A tryptophan on a short helix is the most distinctive residue of this site on the beta-like region of a Rhodopseudomonas DNA polymerase. The binder is a 68-residue minibinder. All structures and binding outcomes here come from computation, and none has been measured.

Target sequence: MHDAVADIADDVRLREAVRRLVTAAPVEEIILFGSRARGDHTEDSDFDLCVILNDDIAPGVFTPASLWEPISDLGLPIQIVPIRRSRFEAARHDRGSISHQIAHDGRVIY

Starting binder: SDEELEAELEMLRREAIEAKRKGQKMDHELVFKFFAEDLGLSSEDYEKLKPRFEEMVAEVEAEMEAEQ

Predicted structure:
């Protein structure tokens, strides 16, 4: 059996994670980044998700832990990092920032 | 202000504890970088907070390990 079955199961779970995140928070965009977006991951690699949120939220309302809770039972190793839209856009112009790296190497999934 | 920076560090401490309790795998350095970028911290403030953040993570990890 080849890895296609595992890839399909991961895709189904990842799509459900996206659906739950969009329901739980004012999400404008979700970008997969890190090894899974680059394709150099292992079977145990996290799914790193940059969750871009609407600017009208107060800081601290949506945290990695609070966004993790609604997706914690899906069985995927997902790491969530939230950032507001204007902050992502400002930081992406700094070559040393993680937002810049995501803008160049990431794959938009929502 | 120093009060705002302390509140920010306390928020990160709470986040680290919640992540450990929920069994979330978390790259603390990545989380700190995103936090700094979301708040628009200057490079100066980032460098001031980084060692305090690292100390906080170590304290949280030691405390949570002792609970097991």
């Amino acid at each position: 059996m080849h890895d296609a079955v595992a890839d399909i199961a991961d895709d189904v779970r990842l799509r459900e994670a996206v659906r739950r995140l969009v329901t739980a928070a004012p999400v404008e965009e979700i970008i997969l980044f890190g090894s899974r977006a680059r394709g150099d991951h292992t079977e145990d690699s996290d799914f790193d998700l940059c969750v871009i949120l609407n600017d009208d939220i107060a800081p601290g309302v949506f945290t990695p832990a609070s966004l993790w809770e609604p997706i914690s039972d899906l069985g995927l190793p997902i790491q969530i990092v939230p950032i507001r839209r204007s902050r992502f856009e400002a930081a992406r112009h700094d070559r040393g920032s993680i937002s810049h790296q995501i803008a160049h190497d990431g794959r938009v999934i929502y | 202000s120093d009060e705002e920076l302390e509140a920010e560090l306390e928020m990160l401490r709470r986040e680290a504890i919640e992540a450990k309790r929920k069994g979330q795998k978390m790259d603390h350095e990545l989380v700190f970088k995103f936090f700094a970028e979301d708040l628009g911290l200057s490079s100066e403030d980032y460098e001031k907070l980084k060692p305090r953040f690292e100390e906080m993570v170590a304290e949280v990890e030691a405390e949570m390990e002792a609970e097991q």

## Variant 1: position 39

Is this binder improved by Leu39→Gln?

Result: It appears so; predicted binding improves. Leu39, on the binder's second helix, packs against target Pro59, whereas glutamine only grazes Pro59 and Arg87. These contacts do not explain the gain. The edit is carried forward.

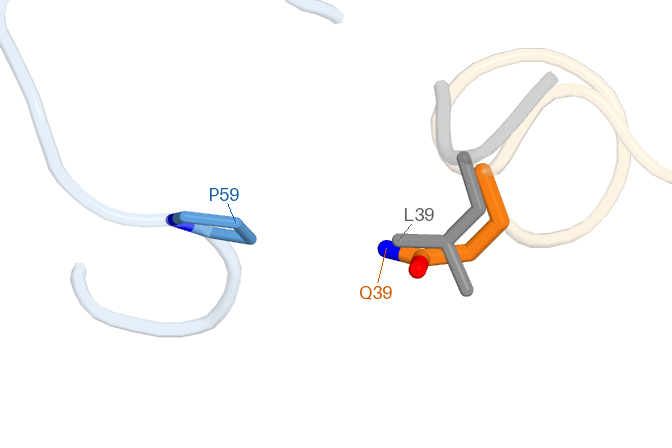
Leu39→Gln near target Pro59, with the old side chain gray, the new one orange and target residues blue. Throughout, dashed lines are the polar contacts of just the one model drawn; the discussion ignores those that don't recur across predictions.

## Variant 2: position 25

What's the likely effect of Lys25→Ile?

Result: Likely no real change in binding. In the binder's loop, Lys25 makes a backbone hydrogen bond to target Gln79. Isoleucine instead rests against target Asp46 and Pro77, perhaps an even trade. Lys25 stays.

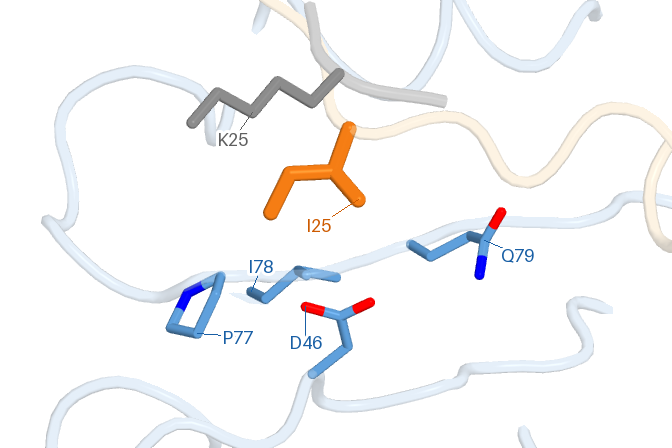
Lys25→Ile with target Asp46, Pro77 and Gln79.

## Variant 3: positions 33 and 38

If Lys33→Phe/Asp38→Val went into the binder, would the complex be more or less stable?

Result: Far less stable, by prediction. On the second helix, Lys33 only brushes target Ile98, but Asp38 packs on Ile83, hydrogen bonds with Arg84 and Arg87, and forms a salt bridge with Arg84. The variant has no reliable pose, and blame cannot be divided between the edits. Both are dropped.

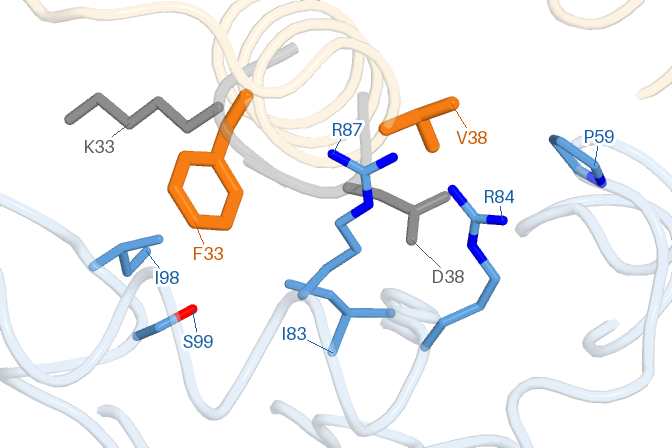
Lys33→Phe/Asp38→Val laid onto the earlier design's pose, with target Ile83, Arg84, Arg87 and Ile98.

## Variant 4: position 38

What's your verdict on Asp38→Ile: a help, a hindrance, or neither?

Result: A predicted hindrance. Isoleucine has no charge to pair with target Arg84 and no side-chain hydrogen bonds to offer. That may explain the loss, although the variant's placement is uncertain. Asp38 stays.

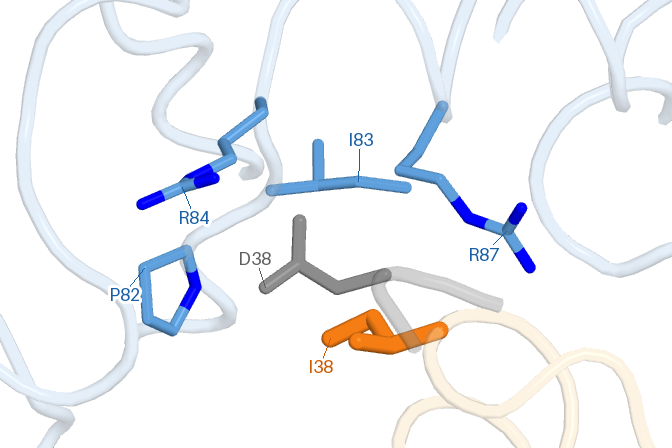
Asp38→Ile with target Ile83, Arg84 and Arg87.

## Variant 5: positions 11 and 27

Would Met11→Lys/Asp27→Leu tighten or loosen the grip on the target?

Result: Neither, likely. On the first helix, lysine turns a faint contact with target Gly60 into a hydrogen bond to its backbone. In the loop, leucine loses Asp27's light touch on target Gln79. Binder His28 and Lys33 gain contacts, while Glu15 loses its hydrogen bonds to target Thr63 and Ala65. The changes may cancel, and neither edit is kept.

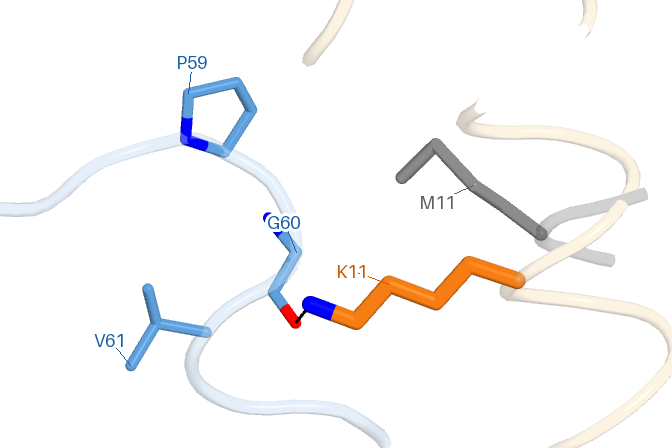
Met11→Lys with target Pro59, Gly60 and Val61.

## Variant 6: position 34

Is this binder improved by Phe34→Tyr?

Result: It appears not; predicted binding worsens. Phe34, on the second helix, fills a hydrophobic pocket of target Phe33, Cys50, Val81, Ile83, Ile98 and Ile102. The variant cannot be placed with confidence, but the pocket plausibly lacks room or a partner for the added hydroxyl. Phe34 stays.

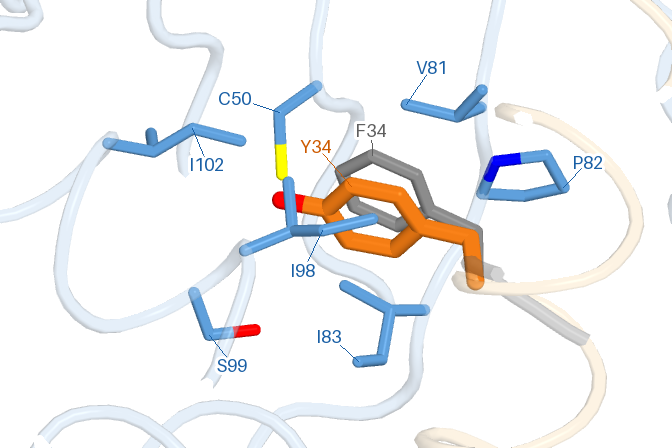
Phe34→Tyr with target Cys50, Val81, Ile83, Ile98 and Ile102.

## Variant 7: position 38

What's the likely effect of Asp38→Tyr?

Result: Likely a large loss in binding. No dependable pose emerges. Like isoleucine, tyrosine gives up the salt bridge to target Arg84, and its ring may also crowd the spot. The edit is discarded.

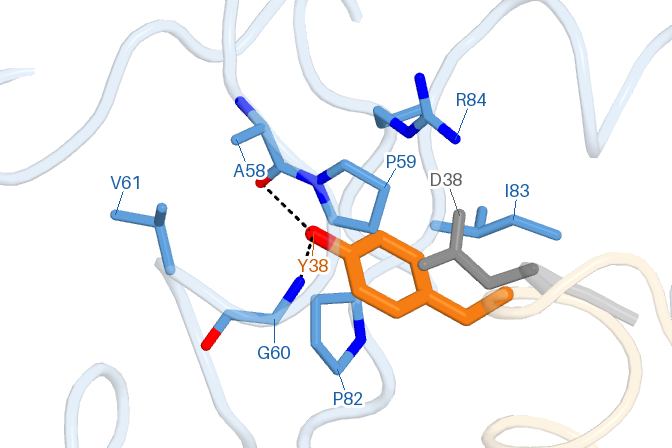
Asp38→Tyr with target Pro59, Ile83 and Arg84.

## Variant 8: position 30

With Leu30→Phe, would the complex be more or less stable?

Result: Less stable, as modelled. Leu30 sits a helical turn from binder Phe34, against target Phe33, Val81 and Ile98. Phenylalanine is also hydrophobic, so size or shape is the suspected problem, though the pose is too uncertain to show it. Leu30 stays.

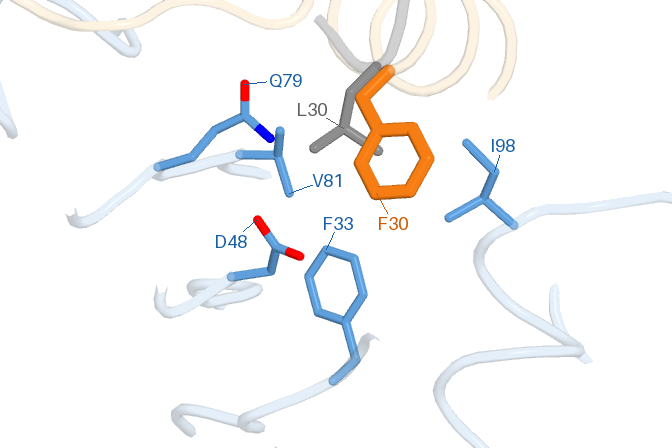
Leu30→Phe with target Phe33, Val81 and Ile98.

## Variant 9: positions 24 and 37

Is Gln24→Asn/Glu37→Arg a help, a hindrance, or neither?

Result: A severe hindrance, by prediction. Loop residue Gln24 lies against target Trp68. Glu37, on the second helix, accepts hydrogen bonds from the target backbone at Ile98 and Ser99 and also bonds to the Ser99 side chain. Arginine is a poor substitute for an acceptor, but with paired edits and no trustworthy pose the cause stays open. Neither is kept.

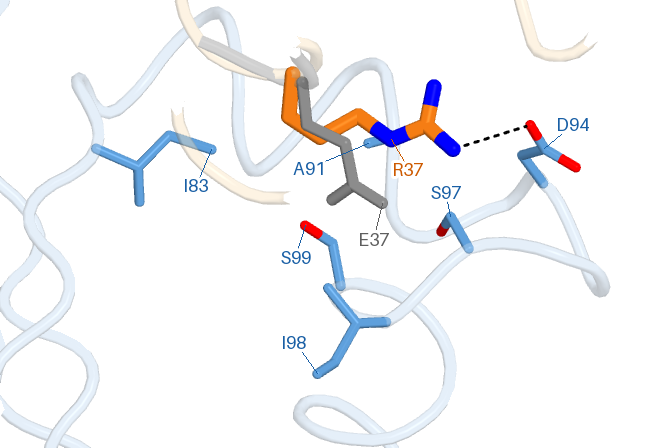
Glu37→Arg with target Ser97, Ile98 and Ser99.

## Variant 10: position 37

Would Glu37→Tyr tighten or loosen the grip?

Result: It is expected to loosen it. Tyrosine still packs on target Ala91 and Ser97 but loses the hydrogen bonds to Ile98 and Ser99. A new salt bridge from binder Lys25 to target Asp46 does not make up the difference. This suggests that the carboxylate matters beyond filling space, and Glu37 stays.

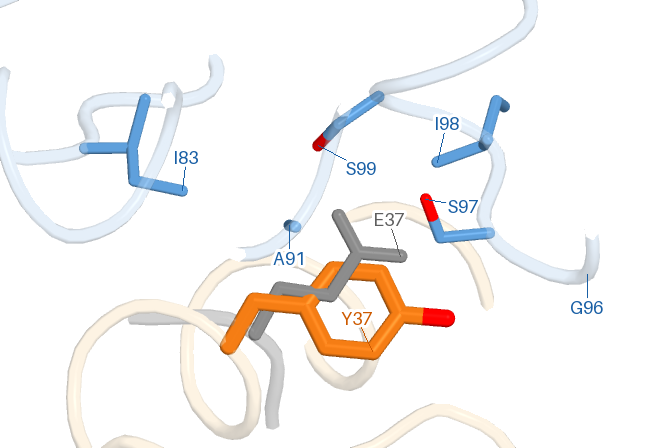
Glu37→Tyr with target Ala91, Ser97, Ile98 and Ser99.

## Variant 11: position 24

Is this binder improved by Gln24→Trp?

Result: It appears so, and the predicted gain is large. Gln24 packs only on target Trp68. Tryptophan keeps that contact, spreads across Pro64, Ala65, Gln79 and Ile80, and hydrogen bonds to the backbone of Ile78. Its broad ring seems to fill the space between the target's helix and strand, with the ring NH supplying a donor. The edit joins Gln39 in the best design so far.

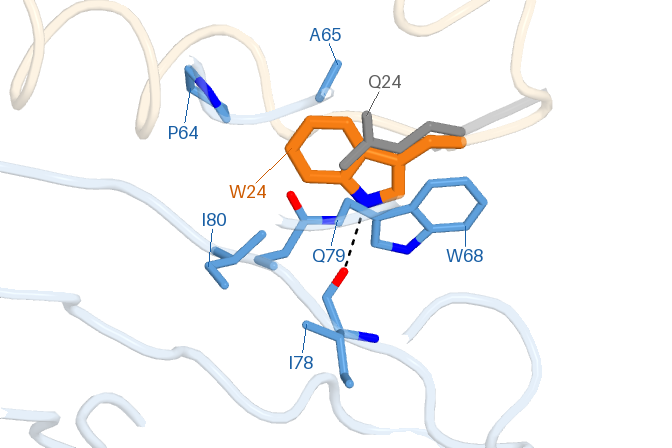
Gln24→Trp with target Pro64, Ala65, Trp68, Ile78, Gln79 and Ile80.

## Variant 12: position 33

What's the likely effect of Lys33→Phe alone?

Result: Likely a large loss in binding. Lysine here packs on target Ile98, and phenylalanine adds Ser97. Farther off, however, binder Trp24 loses its hydrogen bond to target Ile78, and Glu15 loses its hold on Pro64 and the Ala65 backbone. The ring may shift the whole binder, and it could have contributed to the loss in variant 3. Lys33 stays.

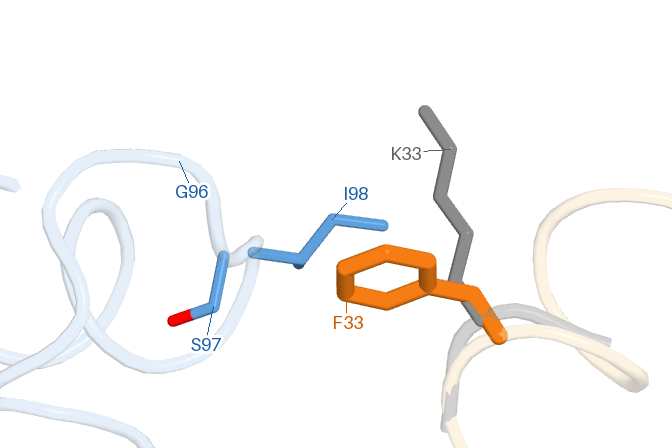
Lys33→Phe with target Gly96, Ser97 and Ile98.

## Variant 13: positions 15 and 22

Would Glu15→Asp/Lys22→Leu make the complex more or less stable?

Result: More stable, by prediction. Both positions lie on the first helix. Aspartate keeps the hydrogen bonds to target Thr63 and the Ala65 backbone, and packs on those residues instead of Pro64. Leucine still packs on target Trp68 and Glu69, but gives up Ala65 and the salt bridge to Glu69, which now has binder Glu18 close by. A snugger polar fit or a more hydrophobic neighbor for Trp68 could explain the gain, but neither edit is tested alone. Both are carried forward.

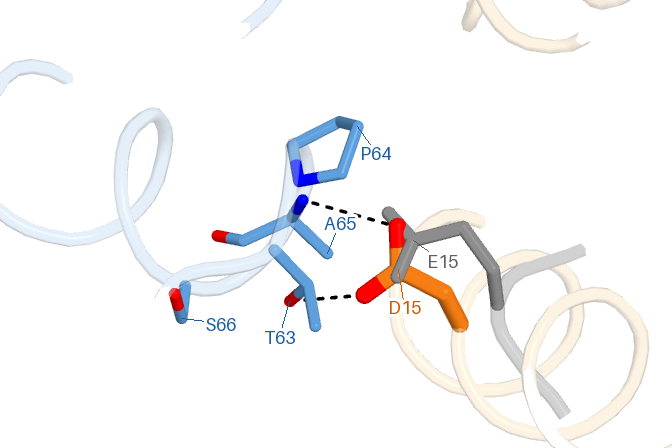
Glu15→Asp with target Thr63, Pro64 and Ala65.

## Variant 14: position 18

What's your verdict on Glu18→Leu: help, hindrance, or neither?

Result: Neither, really, in the predictions. Leucine at this first-helix position keeps the contact with target Ala65, adds Ser66 and removes the like charge near Glu69. That repulsion may be mild if water screens it. Glu18 stays.

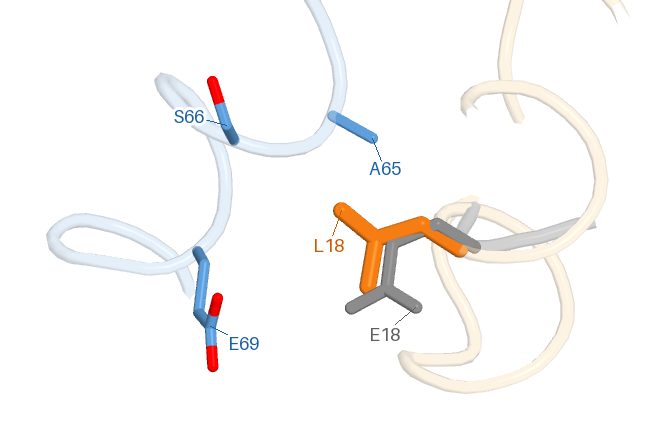
Glu18→Leu with target Ala65, Ser66 and Glu69.

## Variant 15: position 27

Would Asp27→Asn tighten or loosen the grip?

Result: Neither, likely. Both residues pack on target Gln79 and hydrogen bond to it through the binder's backbone, so the charge seems dispensable. Asp27 stays.

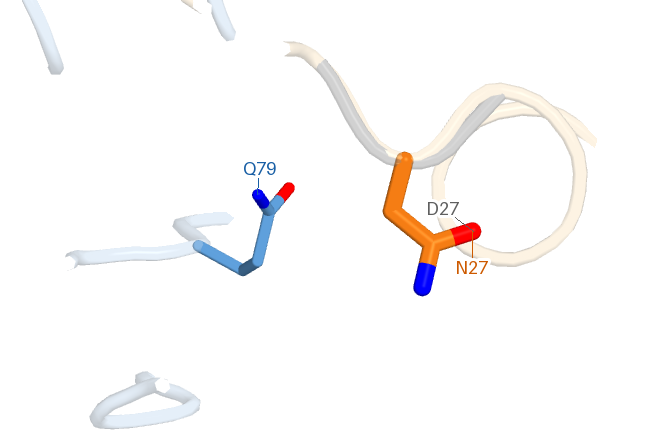
Asp27→Asn with target Gln79.

## Variant 16: positions 23 and 31

Is this binder improved by Gly23→Val/Val31→Phe?

Result: It appears not; predicted binding worsens sharply. Loop residue Gly23 skims target Trp68, while valine makes no lasting contact. On the second helix, phenylalanine packs on target Pro64 as Val31 does. Binder Met26 and Ser43 gain contacts, but Asp15 loses its hydrogen bonds to target Thr63 and Ala65. Either a strained loop or added bulk could displace the first helix. Both edits are dropped.

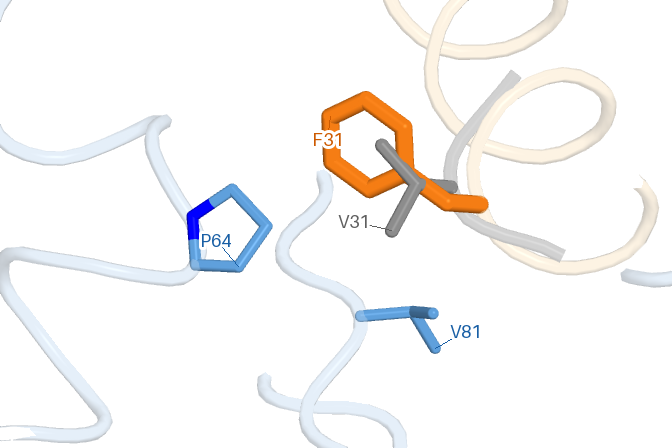
Val31→Phe with target Pro64 and Val81.

## Variant 17: position 33

What's the likely effect of Lys33→Arg?

Result: Likely no real change in binding. Arginine packs on target Ile98, which lysine only brushes in the best design so far. A long, flexible, charged side chain seems to be tolerated where phenylalanine is not. Lys33 stays.

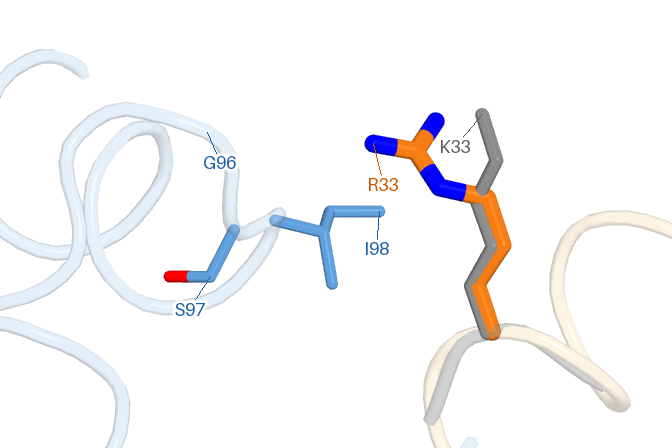
Lys33→Arg with target Gly96, Ser97 and Ile98.

## The best design

Variant 13 is the overall best, carrying Glu15→Asp/Lys22→Leu/Gln24→Trp/Leu39→Gln. It is predicted to bind far better than the starting design, and its interface is modelled with confidence.

Final binder: SDEELEAELEMLRRDAIEAKRLGWKMDHELVFKFFAEDQGLSSEDYEKLKPRFEEMVAEVEAEMEAEQ

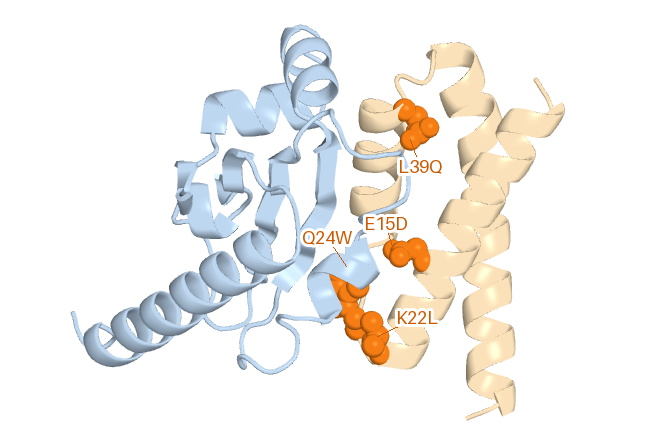
The final complex, with the target pale blue, the binder pale orange and side chains that differ from the start as orange spheres.

## What this target wants

The predictions favor hydrophobic side chains matched to their sites. Tryptophan at binder position 24, against target Trp68 and the neighboring strand, gives the largest predicted gain. Phenylalanine at 34 fills the pocket around target Val81 and Ile98, with leucine at 30 beside it.

They also favor acidic anchors: binder Glu37 for the target backbone at Ile98 and Ser99, and Asp38 for target Arg84. Binder Asp15, bonded to target Thr63 and Ala65, is favored together with Leu22 against Trp68. Glutamine is preferred to leucine at 39, for unclear reasons, while binder positions 18, 25 and 27 tolerate the edits tried.

The predictions argue against replacing Glu37 or Asp38 with hydrophobic or aromatic residues, and against tyrosine at 34, phenylalanine at 30 or 33, and the pair Gly23→Val/Val31→Phe. An added contact is of little use if it unsettles the hydrogen bonds elsewhere in the interface.